Researcher: The target is a DinB-like domain-containing protein from Bacteria candidate phyla: MINEAVRKYILQGTAASPTVLAYLLKNAPKQVYDRRPDPERFTIREVVAHLADWESVWMERLSKVRDEDRPTLPDRDPDQMAKEHGYEHADVGASLRRFQEGRREVLKLLENLEPSEWSRIGHHTTRGTLSIHDLAVIMLGHDNYHLVQVTEWIELP

The starting design is a 94-residue minibinder: MSTKEIIQKIIENLMFQFEVAKRRGFDIEVFVKLNLKQVFGMLAPYVNVDAFEEFYKELKDAALEGDPEKVVKLVFDFVRKNPKDSDFDFFDSK

Where does it sit?

Modeller: Mainly on the target's helices, along Ala5 to Asn27 and Asp134 to Glu155. All structures here are predictions, and the binding changes are computed from them rather than measured.

Researcher: What does V72K/P83A/F90W do to the binder?

Modeller: It is predicted to stabilize the complex and becomes the current lead. Binder positions 72, in helix 4, and 83, in a loop, have no lasting target contact before or after. Loop residue Phe90 rests on target Gly141, whereas Trp90 only grazes target Asn144. Binder Gln38 gains contacts, but nothing clearly explains the improvement.

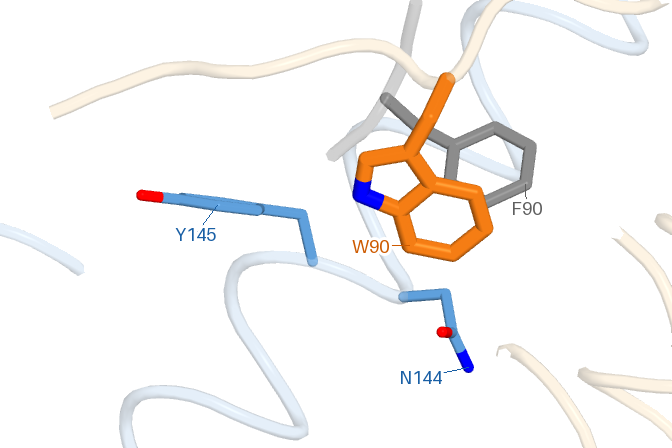
F90W near target Asn144 and Tyr145, with the old binder overlaid on the new pose: old side chain gray, new orange, target residues blue. Here and below, any dashes link polar atoms that lie close in one sampled model; some don't hold up in repeat predictions, and the text doesn't count them.

Researcher: And R24Y/N35D?

Modeller: The prediction is strong destabilization, with no reliable placement of the binder. In helix 1, Arg24 makes a salt bridge to target Glu155 and a hydrogen bond to target Ile154's backbone. Tyrosine lacks the charge for that bridge. Asp35 may also hurt, putting a charge where helix 2's Asn35 brushes hydrophobic target Val20.

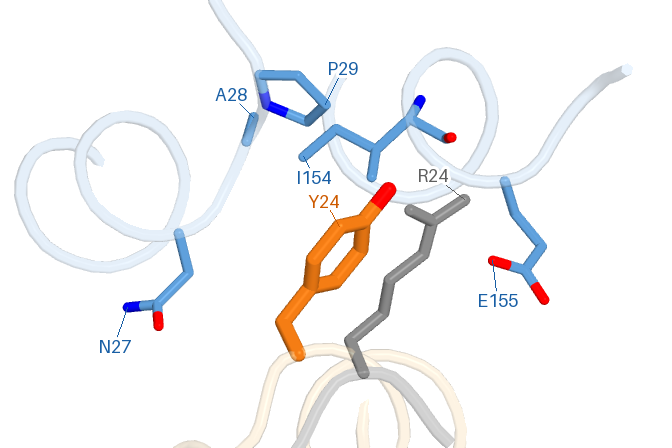
R24Y, laid onto the earlier pose, near target Ile154 and Glu155.

Researcher: How does F26T/G41E/F91L fare?

Modeller: This mutant is predicted to destabilize the complex severely, and its pose is uncertain. Binder loop residue Phe26 covers target Tyr23, Leu24 and Asn27, a span threonine probably cannot match. Gly41, in helix 2, lies close to target Tyr9, Ile10, Gly13 and Leu140, an unpromising place for a charge. Loop residue Phe91 has only faint contacts to lose.

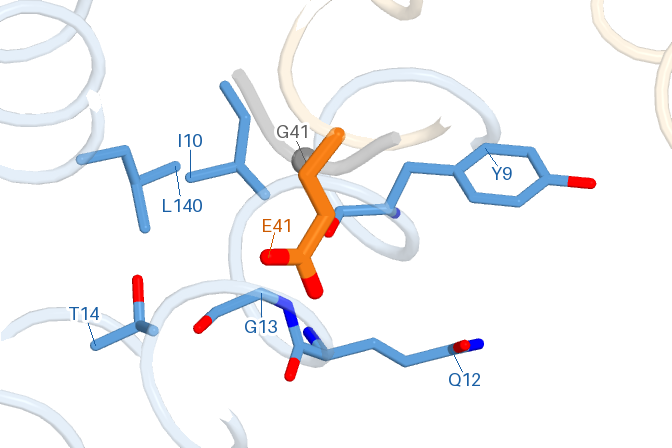
G41E, laid onto the earlier pose, near target Tyr9, Ile10, Gly13 and Leu140.

Researcher: What about G41Y/P45L?

Modeller: A large destabilization is predicted, without a dependable pose. Binder Gly41 has no side chain, so a tyrosine ring could force the helices apart. Leucine also replaces the rigid loop proline that lies against target His133 and Val137.

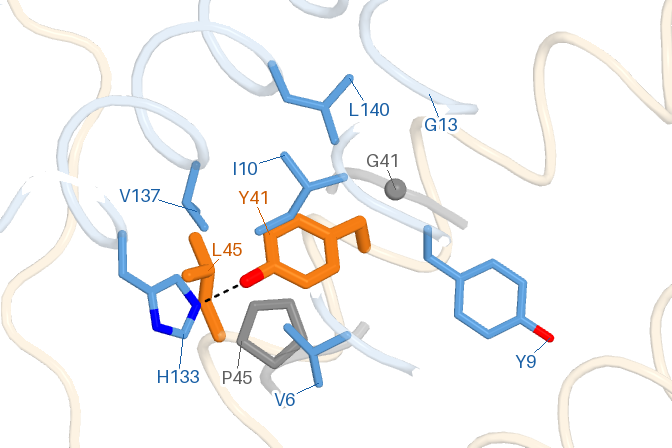
G41Y and P45L near target Tyr9, Ile10, His133, Val137 and Leu140.

Researcher: And V30A/G41F/Y46V?

Modeller: It too is predicted to destabilize the complex greatly and has no trustworthy pose. Alanine shortens binder Val30, which meets target Tyr23 from helix 2, while loop residue Tyr46 only skims target Val137. Charged and aromatic replacements of binder Gly41 fare alike, suggesting a lack of room, though each comes with other edits.

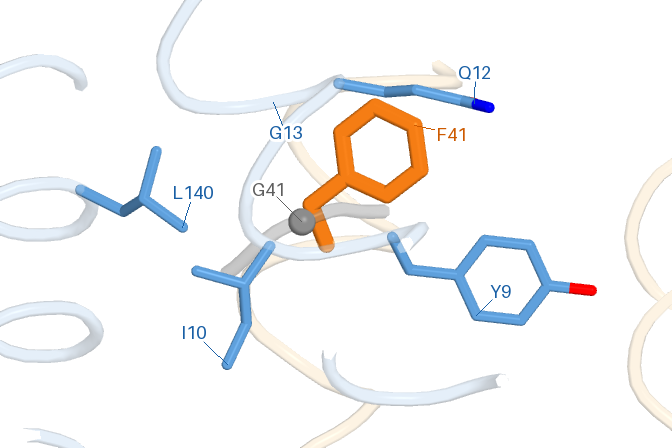
G41F near target Tyr9, Ile10, Gly13 and Leu140.

Researcher: What happens with V20F/K72V?

Modeller: The complex is predicted to be destabilized. In helix 1, Phe20 keeps valine's contacts with target Thr151 and Glu155 and adds target Leu24 and Ile154. However, binder Phe26 loses that same Leu24, so the ring may displace a neighbour. Binder position 72 stays out of contact.

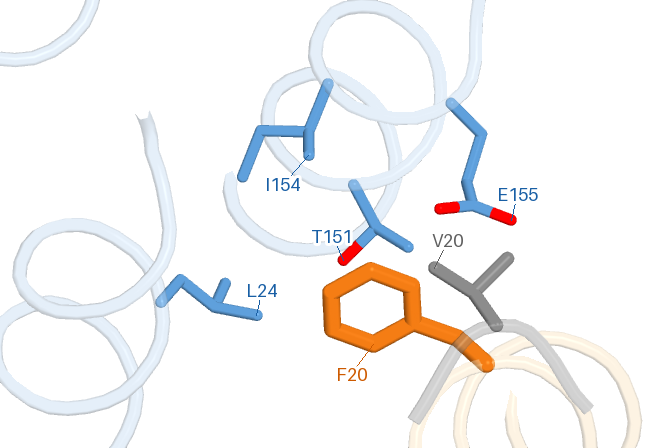
V20F near target Leu24, Thr151, Ile154 and Glu155.

Researcher: What of V30I/L34V/Q38W, all in helix 2?

Modeller: They are predicted to destabilize the complex sharply. Binder Gln38 hydrogen-bonds to target Ser17, Asn144 and the Leu140 backbone. Tryptophan rests against target Asn144 and Leu147 but makes none of those bonds, a likely cost. Binder Ile30 and Val34 also loosen or lose the contact with target Tyr23.

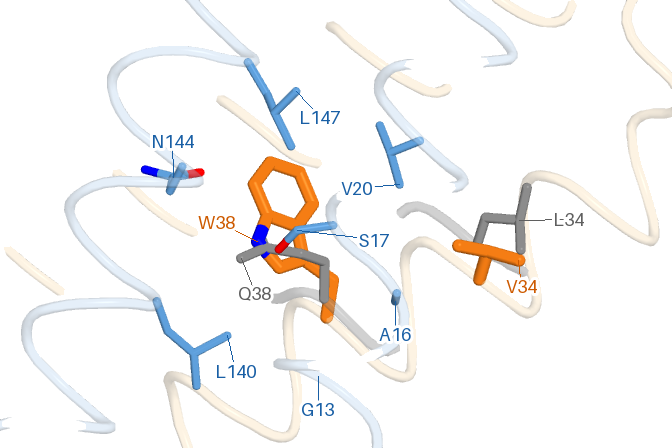
Q38W and L34V near target Ala16, Ser17, Val20, Asn144 and Leu147.

Researcher: And the loop edits F26M/D27N?

Modeller: Predicted stability is essentially unchanged, so the current lead stays. Methionine, also large and hydrophobic, covers target Tyr23, Leu24 and Asn27 as phenylalanine does. Binder residue 27 bonds to target Tyr23 through its backbone, which asparagine preserves.

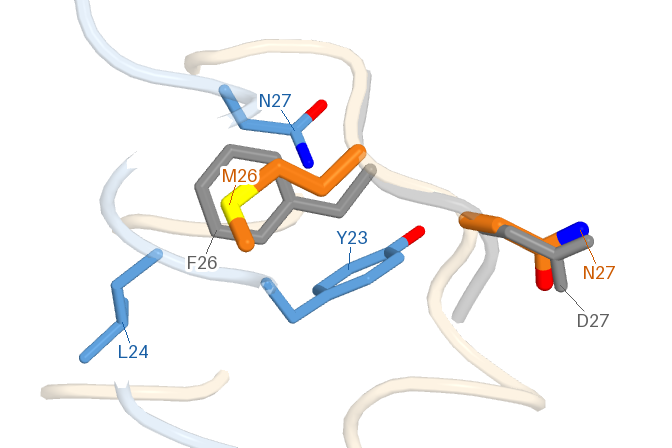
F26M and D27N near target Tyr23, Leu24 and Asn27.

Researcher: What does E53K/S93F do?

Modeller: The pair is predicted to stabilize the complex, making this the current lead. In the binder's tail, Ser93 hydrogen-bonds to target His142 and His146. Phe93 instead lies across target Ile138, Gly141, His142 and Tyr145, and burying that surface plausibly outweighs the lost bonds. In helix 3, Lys53 gives up only a faint contact with target Tyr9.

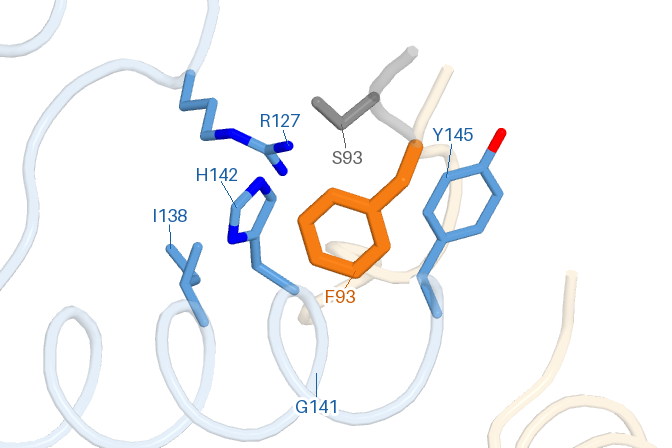
S93F near target Ile138, Gly141, His142 and Tyr145, with the old binder overlaid on the new pose.

Researcher: How about Q17F/K72A/F88L?

Modeller: Destabilization is predicted. In helix 1, Gln17 hydrogen-bonds to target Thr151 and the Leu147 backbone; phenylalanine occupies the same patch without those bonds. Binder loop residue Leu88 gains contact with target Asp134, Val137 and Ile138, apparently without compensating. Binder Ala72, like the lysine, stays clear of the target.

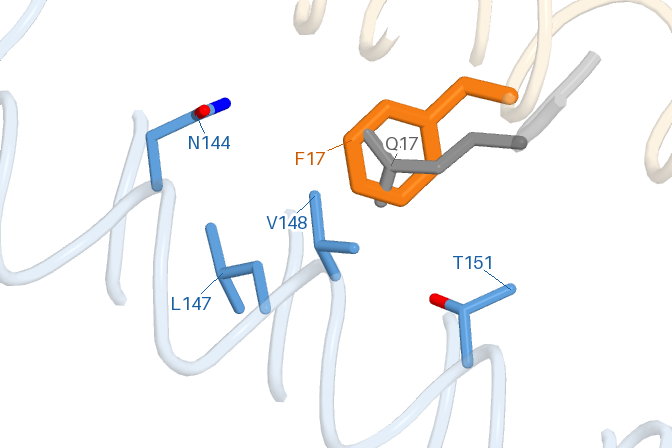
Q17F near target Leu147, Val148 and Thr151.

Researcher: And Q17P/F52Y?

Modeller: That combination is also predicted to destabilize the complex. Binder Pro17 loses glutamine's hydrogen bonds, scarcely reaches target Val148 and Thr151, and may distort its helix. In helix 3, Tyr52 retains phenylalanine's contact with target Tyr9. The missing bonds are a plausible cost in both mutants at position 17.

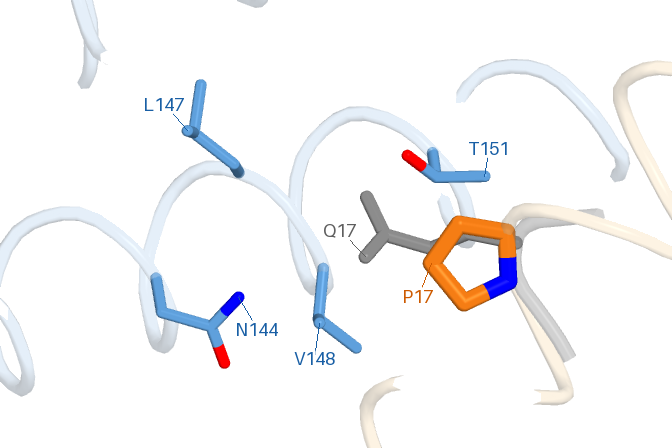
Q17P near target Leu147, Val148 and Thr151.

Researcher: What comes of K53D/W90I?

Modeller: Predicted stabilization, and a new current lead. Binder Lys53 has no lasting contact, whereas Asp53 forms a salt bridge with target Lys8 and a hydrogen bond to target Tyr9. Binder Ile90 keeps tryptophan's contact with target Val137 but loses those with Ile138 and Arg127. Pairing opposite charges is an appealing explanation, though neither edit appears alone.

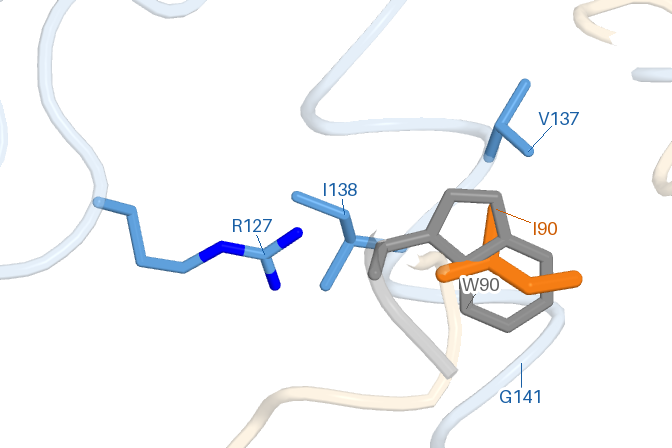
W90I near target Arg127, Val137 and Ile138.

Researcher: And V20F/P45L on this background?

Modeller: The mutant is predicted to destabilize the complex. Binder Phe20 again adds target Leu24 and Ile154, while binder Arg24 loses its hydrogen bond to Ile154. Binder Leu45 adds target His133 to proline's Val137 contact. As before, the ring may be crowding its neighbours.

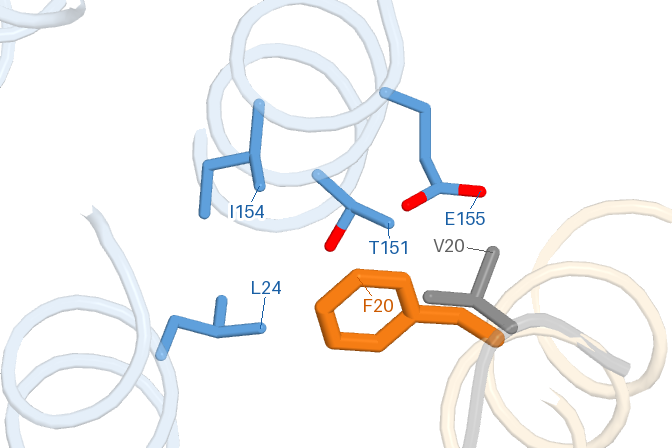
V20F near target Leu24, Thr151, Ile154 and Glu155.

Researcher: What about F16K/R24Q/F40I?

Modeller: Together they are predicted to destabilize the complex. In helix 1, Lys16 gains a salt bridge to target Glu152 but abandons phenylalanine's packing against target Val148 and Thr151. Binder Gln24 reduces the salt bridge with target Glu155 to a hydrogen bond. In helix 2, Ile40 still meets target Tyr9. The new charge pair seemingly cannot repay the losses.

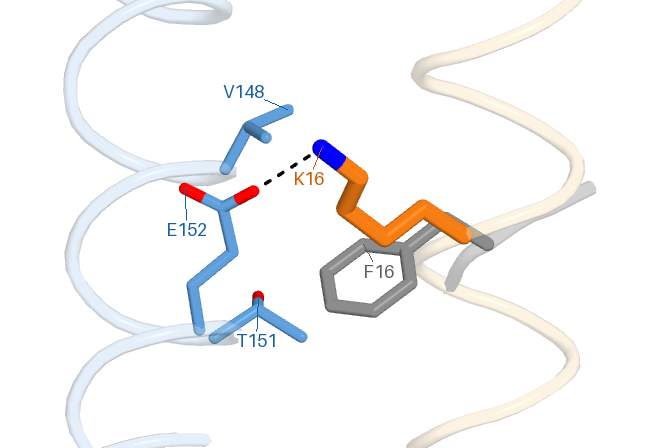
F16K near target Val148, Thr151 and Glu152.

Researcher: How does Q38I/M42I compare?

Modeller: It is predicted to destabilize the complex. Binder Ile38 contacts target Gly13, Ala16, Ser17 and Val20, but its side chain cannot hydrogen-bond. Further along helix 2, Ile42 keeps methionine's contacts with target Leu140, Gly141 and Asn144, so suspicion falls on the loss of glutamine.

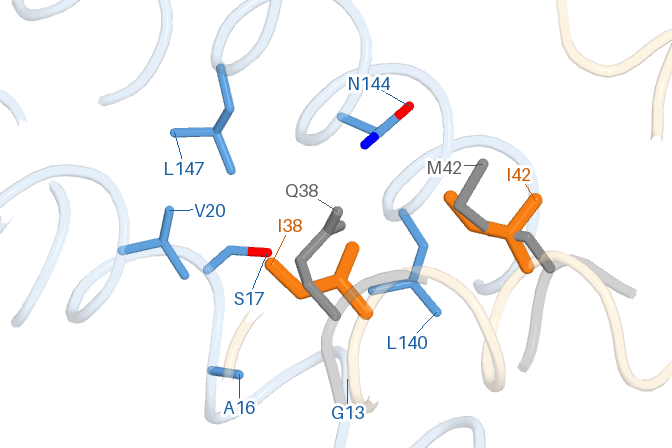
Q38I and M42I near target Ser17, Leu140, Gly141 and Asn144.

Researcher: And Q38Y/F93L?

Modeller: Marked destabilization is predicted. Binder Tyr38 keeps a hydrogen bond to target Asn144 but loses those to Ser17 and Leu140. Binder Leu93 leaves target Gly141, His142 and Tyr145, only brushing Arg127 and Ile138. Either loss could matter, and no replacement at position 38 reproduces glutamine's network.

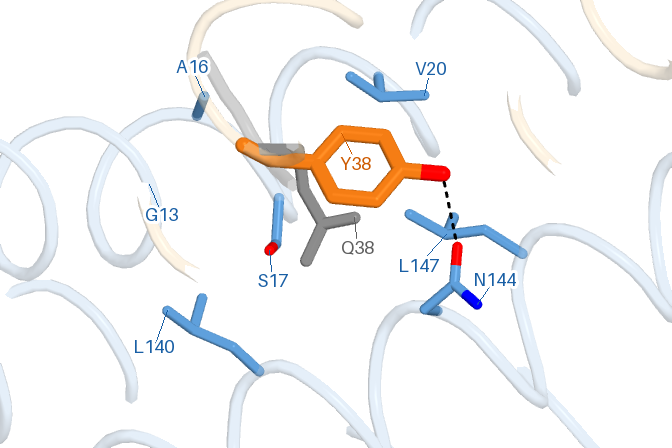
Q38Y near target Ser17, Leu140, Asn144 and Leu147.

Researcher: Which design is best overall?

Modeller: The current lead, carrying E53D/V72K/P83A/F90I/S93F. Its modelled interface is confident, and it is predicted to stabilize the complex greatly relative to the start. Its sequence is: MSTKEIIQKIIENLMFQFEVAKRRGFDIEVFVKLNLKQVFGMLAPYVNVDAFDEFYKELKDAALEGDPEKVKKLVFDFVRKNAKDSDFDIFDFK

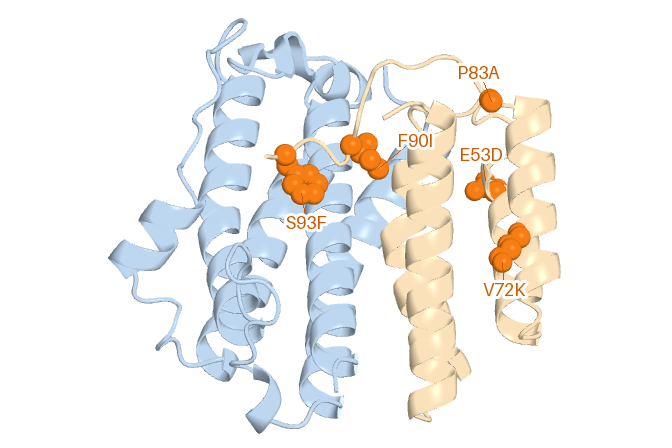
The final complex, target pale blue and binder pale orange, with side chains that differ from the start as orange spheres.

Researcher: So what does this target want from a binder?

Modeller: These lessons are inferred from combined edits. The predictions favor glutamine at binder position 38, bridging target Ser17, Leu140 and Asn144, and at 17, bonding to target Thr151. They favor Arg24 opposite target Glu155, and probably Asp53 opposite target Lys8.

For packing, they favor Phe16 over target Val148 and Thr151, phenylalanine or methionine at 26 against target Tyr23, and Phe93 beside target His142 and Tyr145. They disfavor large side chains in place of binder Gly41, an aromatic ring in place of binder Val20, and trading the glutamines' hydrogen bonds for hydrophobic bulk.